Researcher: This site mixes exposed aromatic and aliphatic side chains with charged groups and open backbone, so a binder must cover greasy surface without stranding polar atoms. The target is a glutamine amidotransferase domain-containing protein from Methyloceanibacter superfactus, possibly one domain of it, and the minibinder has 65 residues.

Target: MSVNDPLPWIEDELSLIRQGQARGMPMLGHCLGSQLISKALGGTVAPMPAKEIGWHTVTRSERSGADAWLGDVPDQFDILIWHHDAFTLPPGADPLYSSPFCPDQAFVLGNTLATVAHIEVTAPLLREWLSIYGHDIAPVSASVQDIEQIRHRLDERVQEMHDTLTDRLYDRWLARLPEHESR

Starting binder: MSEEIDEALDKLEELAKKYKFPETFRKIIKALRKVAKEALEFSSSDEEKEILLQYLKGKLKELNQ

In silico complex, binder last:
């Protein structure tokens, strides 16, 4: 399913995202959710020339707005990517990181965080995805790893991604929730 | 909020335990439950409740199929 499909519930979801953003509500989107956020807030979503699948090194943005969310995250780090559609940045958004194949991997706009990558994935979940979908990873290319490349050091790479990026972003997003007072 | 939405959020929490998601992710699920409650109390239409349920079901599909 694409965020561009002419389904009534997609328009209702886009409207809810716009209302939340206008009220300053923190929002968080991964994969499809990030694409809905981009489209709702003025970005576009379209397929890339090729899929981007596997462990990819991304480069953090040098924008000052990114520093507030990334802090001491290294300039380059690896994340798990598995997508074909890419979004563009909505007006006023700050990019967080990019890959060689996808310039807009993630952004923040106000208190809203969107990332097309699967920074949430765990080792058991990724093994399940490889068991179910691994035979459909094709063709292998510069942007598409095969099953064995994705499995290589899988537990260590997932933990490194969580320690380096994921927990940082989630803590920063959680700190912005209006129903939780700072303590 | 409807029982179906509570059940979808309960399933997300079960999947997060099954797949050993970190504590920060579990905090996000709790935040989603609060947001869903507020959206349901603000909205009275069955269409809006169904949209929220479809969103939660989509998240479950991403995690488990």
């Amino acid at each position: 399913m694409s965020v561009n499909d002419p389904l009534p519930w997609i328009e209702d979801e886009l409207s809810l995202i716009r209302q939340g953003q206008a009220r300053g509500m923190p929002m968080l989107g991964h994969c499809l959710g990030s694409q809905l956020i981009s489209k709702a807030l003025g970005g576009t979503v379209a397929p890339m020339p090729a899929k981007e699948i596997g462990w990819h090194t991304v480069t953090r943005s040098e924008r000052s707005g990114a520093d507030a969310w990334l802090g001491d995250v290294p300039d380059q780090f690896d994340i798990l990517i598995w997508h074909h559609d890419a979004f563009t940045l909505p007006p006023g958004a700050d990019p967080l990181y990019s890959s060689p194949f996808c310039p807009d991997q993630a952004f923040v706009l106000g208190n809203t965080l969107a990332t097309v990558a699967h920074i949430e994935v765990t080792a058991p979940l990724l093994r399940e995805w490889l068991s179910i979908y691994g035979h459909d990873i094709a063709p292998v290319s510069a942007s598409v790893q095969d099953i064995e490349q994705i499995r290589h050091r899988l537990d260590e790479r997932v933990q490194e991604m969580h320690d380096t990026l994921t927990d940082r972003l989630y803590d920063r997003w959680l700190a912005r929730l209006p129903e939780h007072e700072s303590r | 909020m409807s029982e179906e939405i509570d059940e979808a959020l309960d399933k997300l929490e079960e999947l997060a335990k099954k797949y050993k998601f970190p504590e920060t992710f579990r905090k996000i699920i709790k935040a989603l439950r609060k947001v869903a409650k507020e959206a349901l109390e603000f909205s009275s239409s069955d269409e809006e409740k169904e949209i929220l349920l479809q969103y939660l079901k989509g998240k479950l599909k991403e995690l488990n199929q």

Modeller: All the structures and binding effects here come from computational prediction, with no laboratory measurement behind them.

Researcher: What comes of leucine in place of Gln65, at the binder's C-terminus?

Modeller: The starting binder has no reliable placement, so the glutamine's contacts are unknown. The predicted effect is positive, and this becomes the working design, the one to beat. Leu65 rests against target His118, Trp129 and Tyr133, whose rings probably suit a hydrocarbon better than a polar amide.

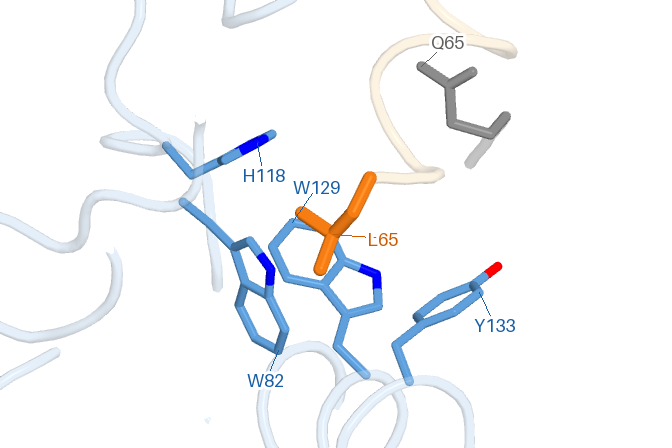
Leucine (orange) in place of Gln65 (gray, from the old binder overlaid on the new pose), with target Trp82, His118, Trp129 and Tyr133 in blue. Here and below, any dashes link polar atoms that lie close in one sampled model; some don't hold up in repeat predictions, and the text doesn't count them.

Researcher: And glutamate in place of Lys18, in the first helix?

Modeller: Lys18 has no lasting contact with the target. The design scores level with the working design and is set aside. Glutamate finds no partner either, which may be why reversing the charge matters little.

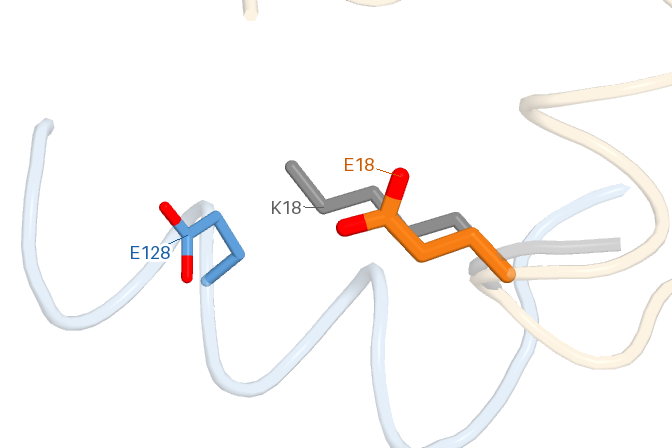
Glutamate in place of Lys18, with target Glu128.

Researcher: What about tryptophan in place of Glu50 and asparagine in place of Glu62, both in the third helix?

Modeller: Glu50 has no regular partner, while Glu62 hydrogen-bonds to the backbone and side chain of target His30 and lies against target Gly33. The pair makes a poorer predicted binder. Trp50 engages nothing steadily, Asn62 only grazes the His30 region, and binder Leu63 loses its backbone hydrogen bond to target Trp129. The lost bonds are a plausible cause, though the mutations aren't separated.

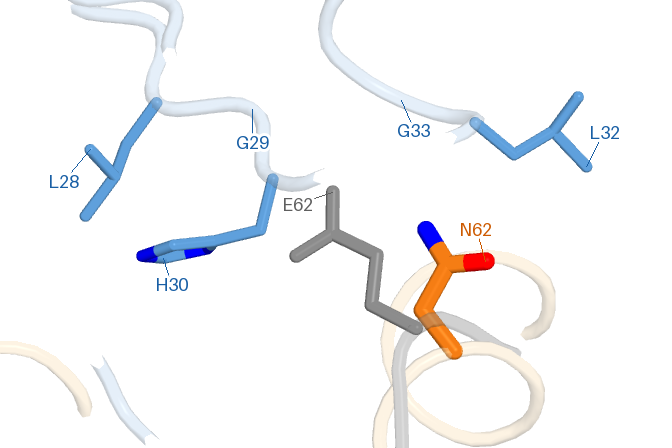
Asparagine in place of Glu62, with target His30, Leu32 and Gly33.

Researcher: And glutamine in place of Glu62, alone?

Modeller: This alters the same partner of target His30, and it scores below the working design. Glutamine has glutamate's reach yet loses the hydrogen bonds, suggesting that the site needs the carboxylate, with its charge and two accepting oxygens.

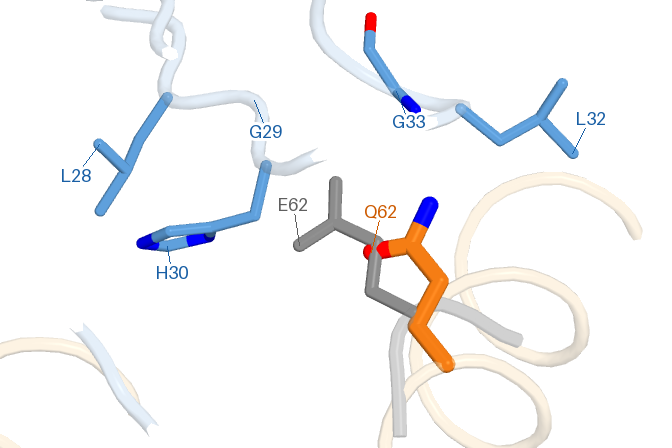
Glutamine in place of Glu62, with target His30, Leu32 and Gly33.

Researcher: How about threonine in place of Ile28, with glutamine in place of Lys61?

Modeller: Ile28, in the second helix, nestles against target Leu28, Tyr170, Trp173 and Leu174, while Lys61, in the third, skims target Trp9. The predicted effect is negative. Gln61 still skims that tryptophan, but Thr28 keeps only Trp173 and Leu174. A smaller, more polar residue on this greasy patch is the likelier cause, although neither mutation is isolated.

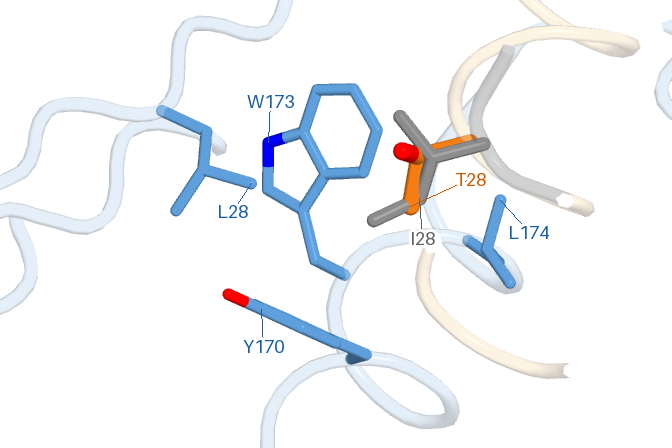
Threonine in place of Ile28, with target Leu28, Tyr170, Trp173 and Leu174.

Researcher: What does isoleucine in place of Val35 do?

Modeller: Val35, in the second helix, has no consistent target contact. The design is a better predicted binder, so the mutation is carried forward. Ile35 shows no consistent contact here either, leaving the gain unexplained.

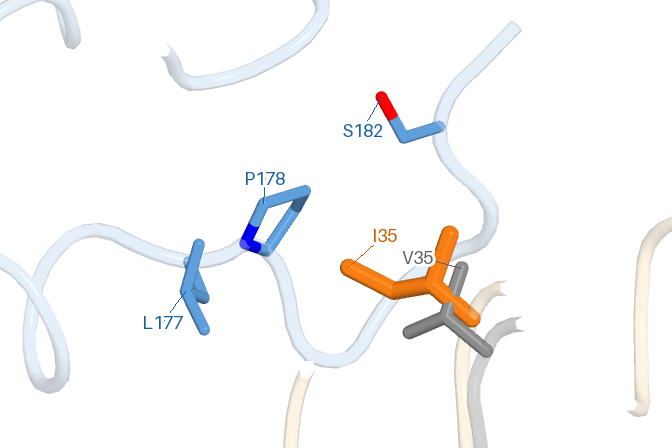
Isoleucine in place of Val35, with target Leu177, Pro178 and Ser182.

Researcher: And leucine in place of Tyr55, in the third helix?

Modeller: Tyr55 leans on target Met27 and hydrogen-bonds to the backbone of target Leu28. This scores below the working design. Leu55 meets target Leu16 instead, binder Glu47 loses its salt bridge to target Arg23, and binder Ile51 leaves target Met25. Leucine probably lacks the ring's reach and flat face for covering that strand.

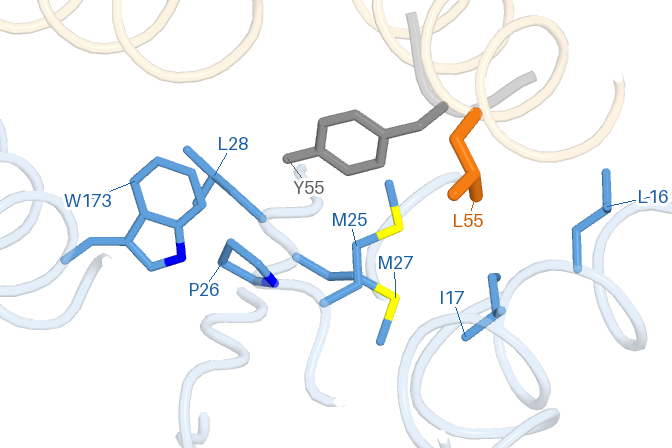
Leucine in place of Tyr55, with target Leu16, Met25, Met27 and Leu28.

Researcher: What about leucine in place of Phe21, in the loop after the first helix?

Modeller: Phe21 presses against target Glu120, Thr122 and Leu125. The predicted effect is positive, and leucine joins the working design. It only brushes those residues, while binder Pro22 gains contact with target Glu120 and binder Lys20 leaves target Pro124. Less bulk may let the loop settle more comfortably.

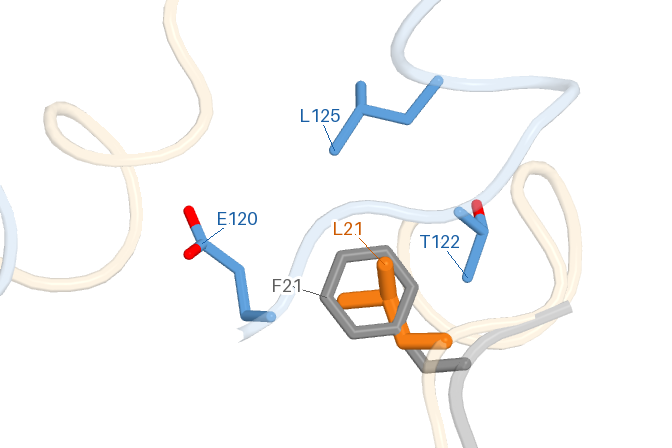
Leucine in place of Phe21, with target Glu120, Thr122 and Leu125.

Researcher: And tyrosine in place of Glu62?

Modeller: Glu62 holds target His30 by hydrogen bonds and lies against target Gly29 and Gly33. The design is a far poorer predicted binder, with no dependable placement. Presumably the bulky ring cannot stand in for the carboxylate, in keeping with the amide results.

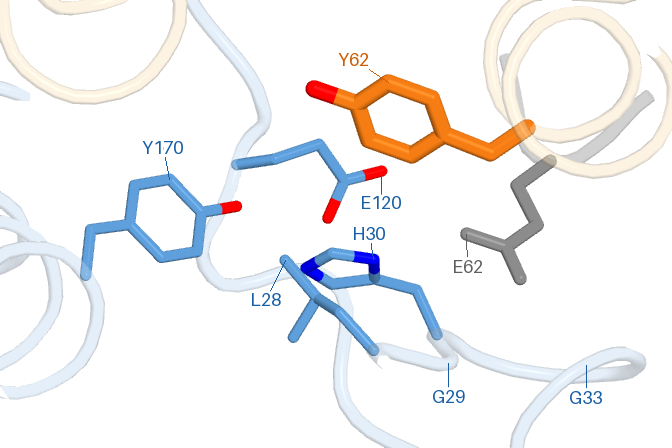
Tyrosine in place of Glu62, with target Gly29, His30 and Gly33.

Researcher: How does histidine in place of Tyr19 fare?

Modeller: Tyr19, in the first helix, covers target Pro124, Leu125 and Glu128, and its backbone hydrogen-bonds to target Thr122. The predicted effect is strongly negative, and the binder's position becomes uncertain. A smaller, more polar ring may cover that target helix too poorly.

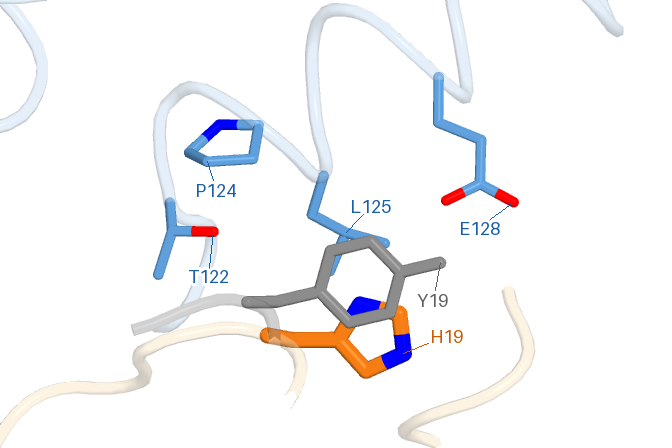
Histidine in place of Tyr19, with target Thr122, Pro124, Leu125 and Glu128.

Researcher: And tyrosine in place of Leu21?

Modeller: Leu21 lightly touches target Glu120, Thr122 and Leu125. This scores far below the working design. Tyr21 presses on the latter two, and binder Tyr19 gains a hydrogen bond to target Glu128. However, binder Pro22 and Phe25 leave target Glu120, and binder Leu63 loses its bond to target Trp129. Taken with phenylalanine, this suggests that a large ring here disturbs the wider fit.

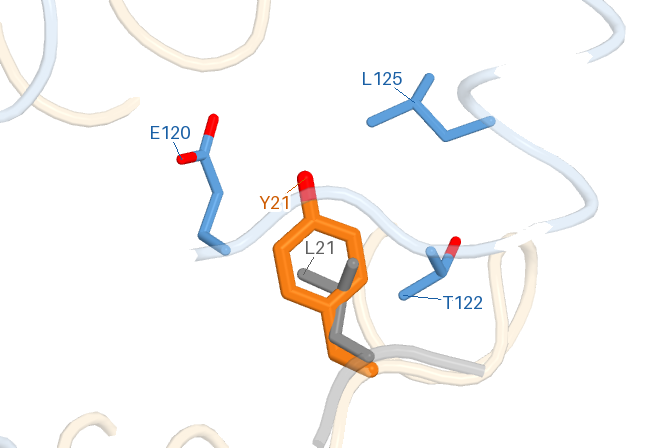
Tyrosine in place of Leu21, with target Glu120, Thr122 and Leu125.

Researcher: What about alanine in place of Leu63, in the third helix?

Modeller: Leu63 hydrogen-bonds through its backbone to target Trp129. The design is a much poorer predicted binder and cannot be placed reliably. Alanine has the same backbone, so that contact doesn't explain it. Perhaps the leucine side chain braces the end of the helix.

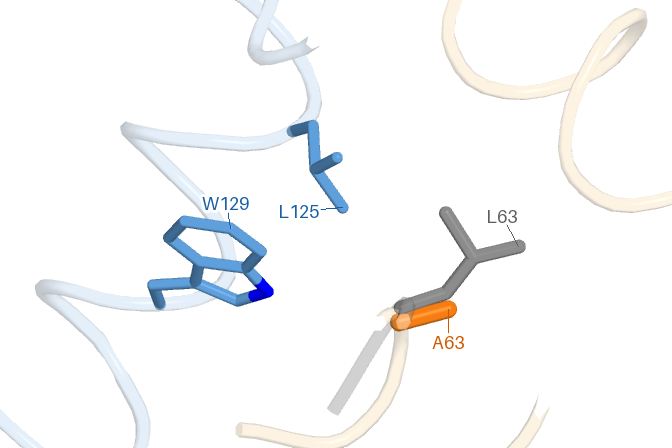
Alanine in place of Leu63, with target Leu125 and Trp129.

Researcher: And aspartate in place of Glu38, in the second helix?

Modeller: Glu38 touches and hydrogen-bonds to target His180. The predicted effect is about neutral, so glutamate stays. The shorter aspartate has no lasting contact, implying that this bond contributes little.

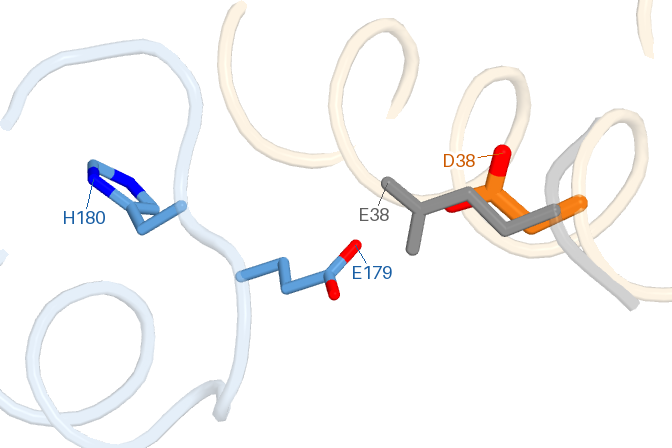
Aspartate in place of Glu38, with target Glu179 and His180.

Researcher: What does valine in place of Glu47 do?

Modeller: Glu47, early in the third helix, touches target Gln19 and forms a salt bridge with target Arg23. The design scores about level and isn't kept. Val47 hardly reaches either. Binder Ile51 gains target Gly20, binder Leu65 trades target Leu125 for Trp82 and His118, and binder Asn64 leaves target Trp129. The salt bridge may be dispensable, or these shifts may offset its loss.

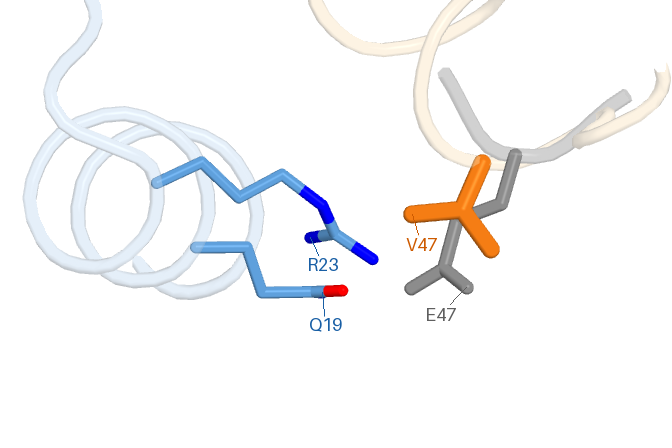
Valine in place of Glu47, with target Gln19 and Arg23.

Researcher: And leucine in place of Glu47, with phenylalanine in place of Tyr55?

Modeller: Glu47 has those same partners, while Tyr55 lies on target Met25 and Met27 and bonds to the backbone of target Leu28. This scores above the working design, and both mutations are kept. Leu47 lies along target Gln19 and Arg23, and Phe55 contacts target Met27, Leu28 and Trp173. Contacts elsewhere shift much as with valine, and binder Glu38 nears the like-charged target Glu179. Nonpolar packing may repay the lost polar bonds, but neither mutation can take the credit alone.

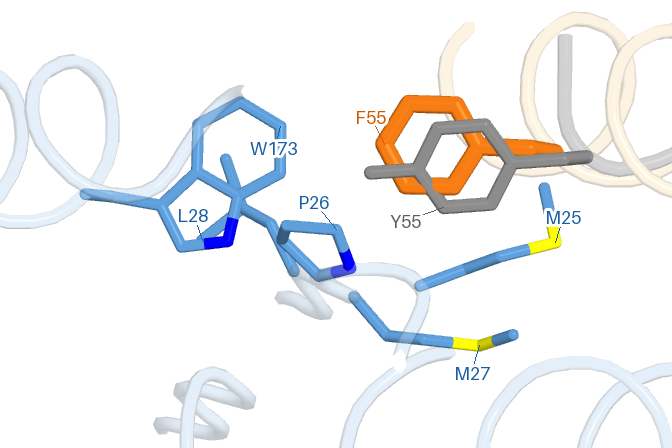
Phenylalanine in place of Tyr55, with target Met25, Met27, Leu28 and Trp173.

Researcher: How about serine in place of Thr24, in the second helix?

Modeller: Thr24 hydrogen-bonds to target Asp167 and touches target Tyr170. Predicted binding is essentially unchanged, and threonine stays. Serine keeps both contacts, so the methyl group seems unnecessary. Binder Glu38 also moves away from target Glu179, without evident benefit.

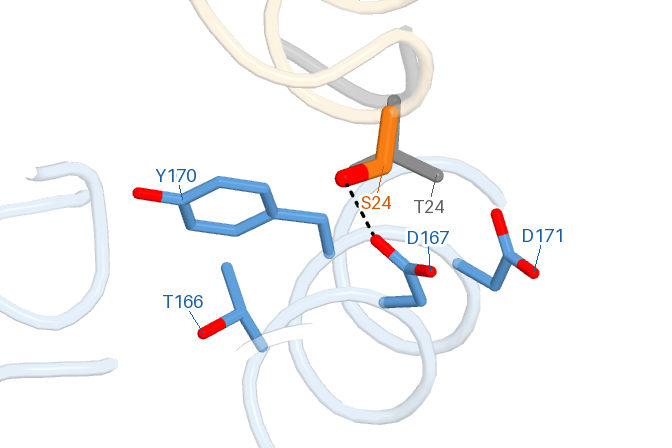
Serine in place of Thr24, with target Asp167 and Tyr170.

Researcher: And glutamine in place of Phe25, with tyrosine in place of Phe55?

Modeller: Phe25, in the second helix, rests on target Glu120 and Tyr170, and Phe55 on target Met27, Leu28 and Trp173. The predicted effect is strongly negative. Both replacements keep those partners and add hydrogen bonds to the target backbone, Gln25 at Glu120 and Tyr55 at Leu28. Binder Lys20 regains target Pro124, while binder Glu62 loses target Gly29. The new bonds may not repay stripping water from polar groups and losing the ring at 25, though each mutation's share is unknown.

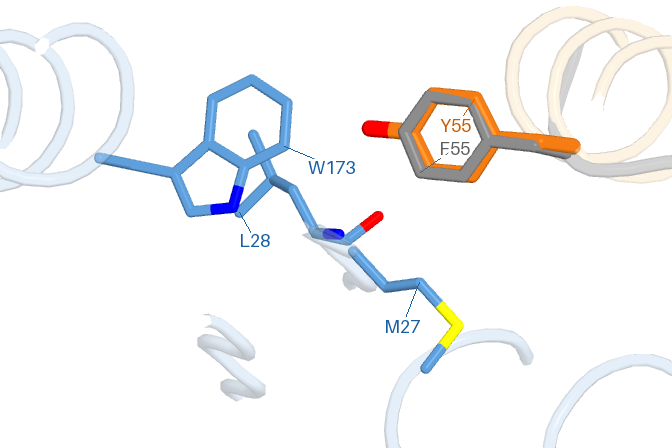
Tyrosine in place of Phe55, with target Met27, Leu28 and Trp173.

Researcher: Which design is best overall?

Modeller: The one carrying Leu21, Ile35, Leu47, Phe55 and Leu65. It scores far above the start and has a confidently predicted interface, in which Ile35 touches target Leu177.

Its sequence is: MSEEIDEALDKLEELAKKYKLPETFRKIIKALRKIAKEALEFSSSDLEKEILLQFLKGKLKELNL

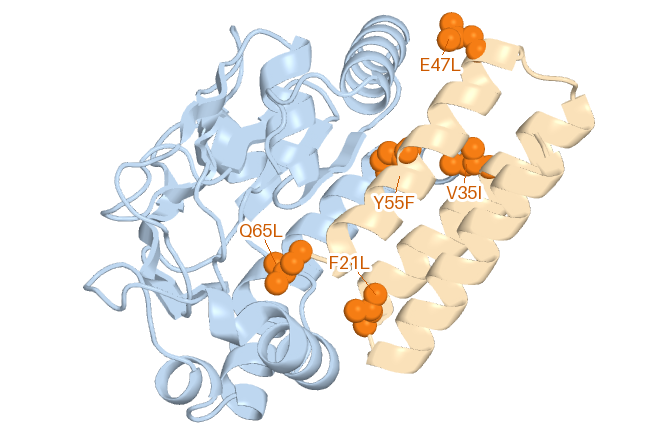
The final complex, with the target pale blue, the binder pale orange and side chains that differ from the start as orange spheres.

Researcher: What does this target want from a binder?

Modeller: The predictions favor nonpolar packing around a precise polar contact, binder Glu62 bonded to target His30. They favor leucine at 65 among the target's rings, isoleucine at 28 against target Tyr170, Trp173 and Leu174, tyrosine at 19 over target Pro124 and Leu125, and an aromatic ring at 55 beside target Met27. Leucine is preferred at 21 and 63, and isoleucine at 35. Support for phenylalanine at 25 and leucine at 47 comes only from paired mutations, and either serine or threonine serves at 24.

They argue against replacing the carboxylate at 62, putting a large ring at 21, shrinking 63, or trading hydrophobic cover for polar groups, even when extra hydrogen bonds appear.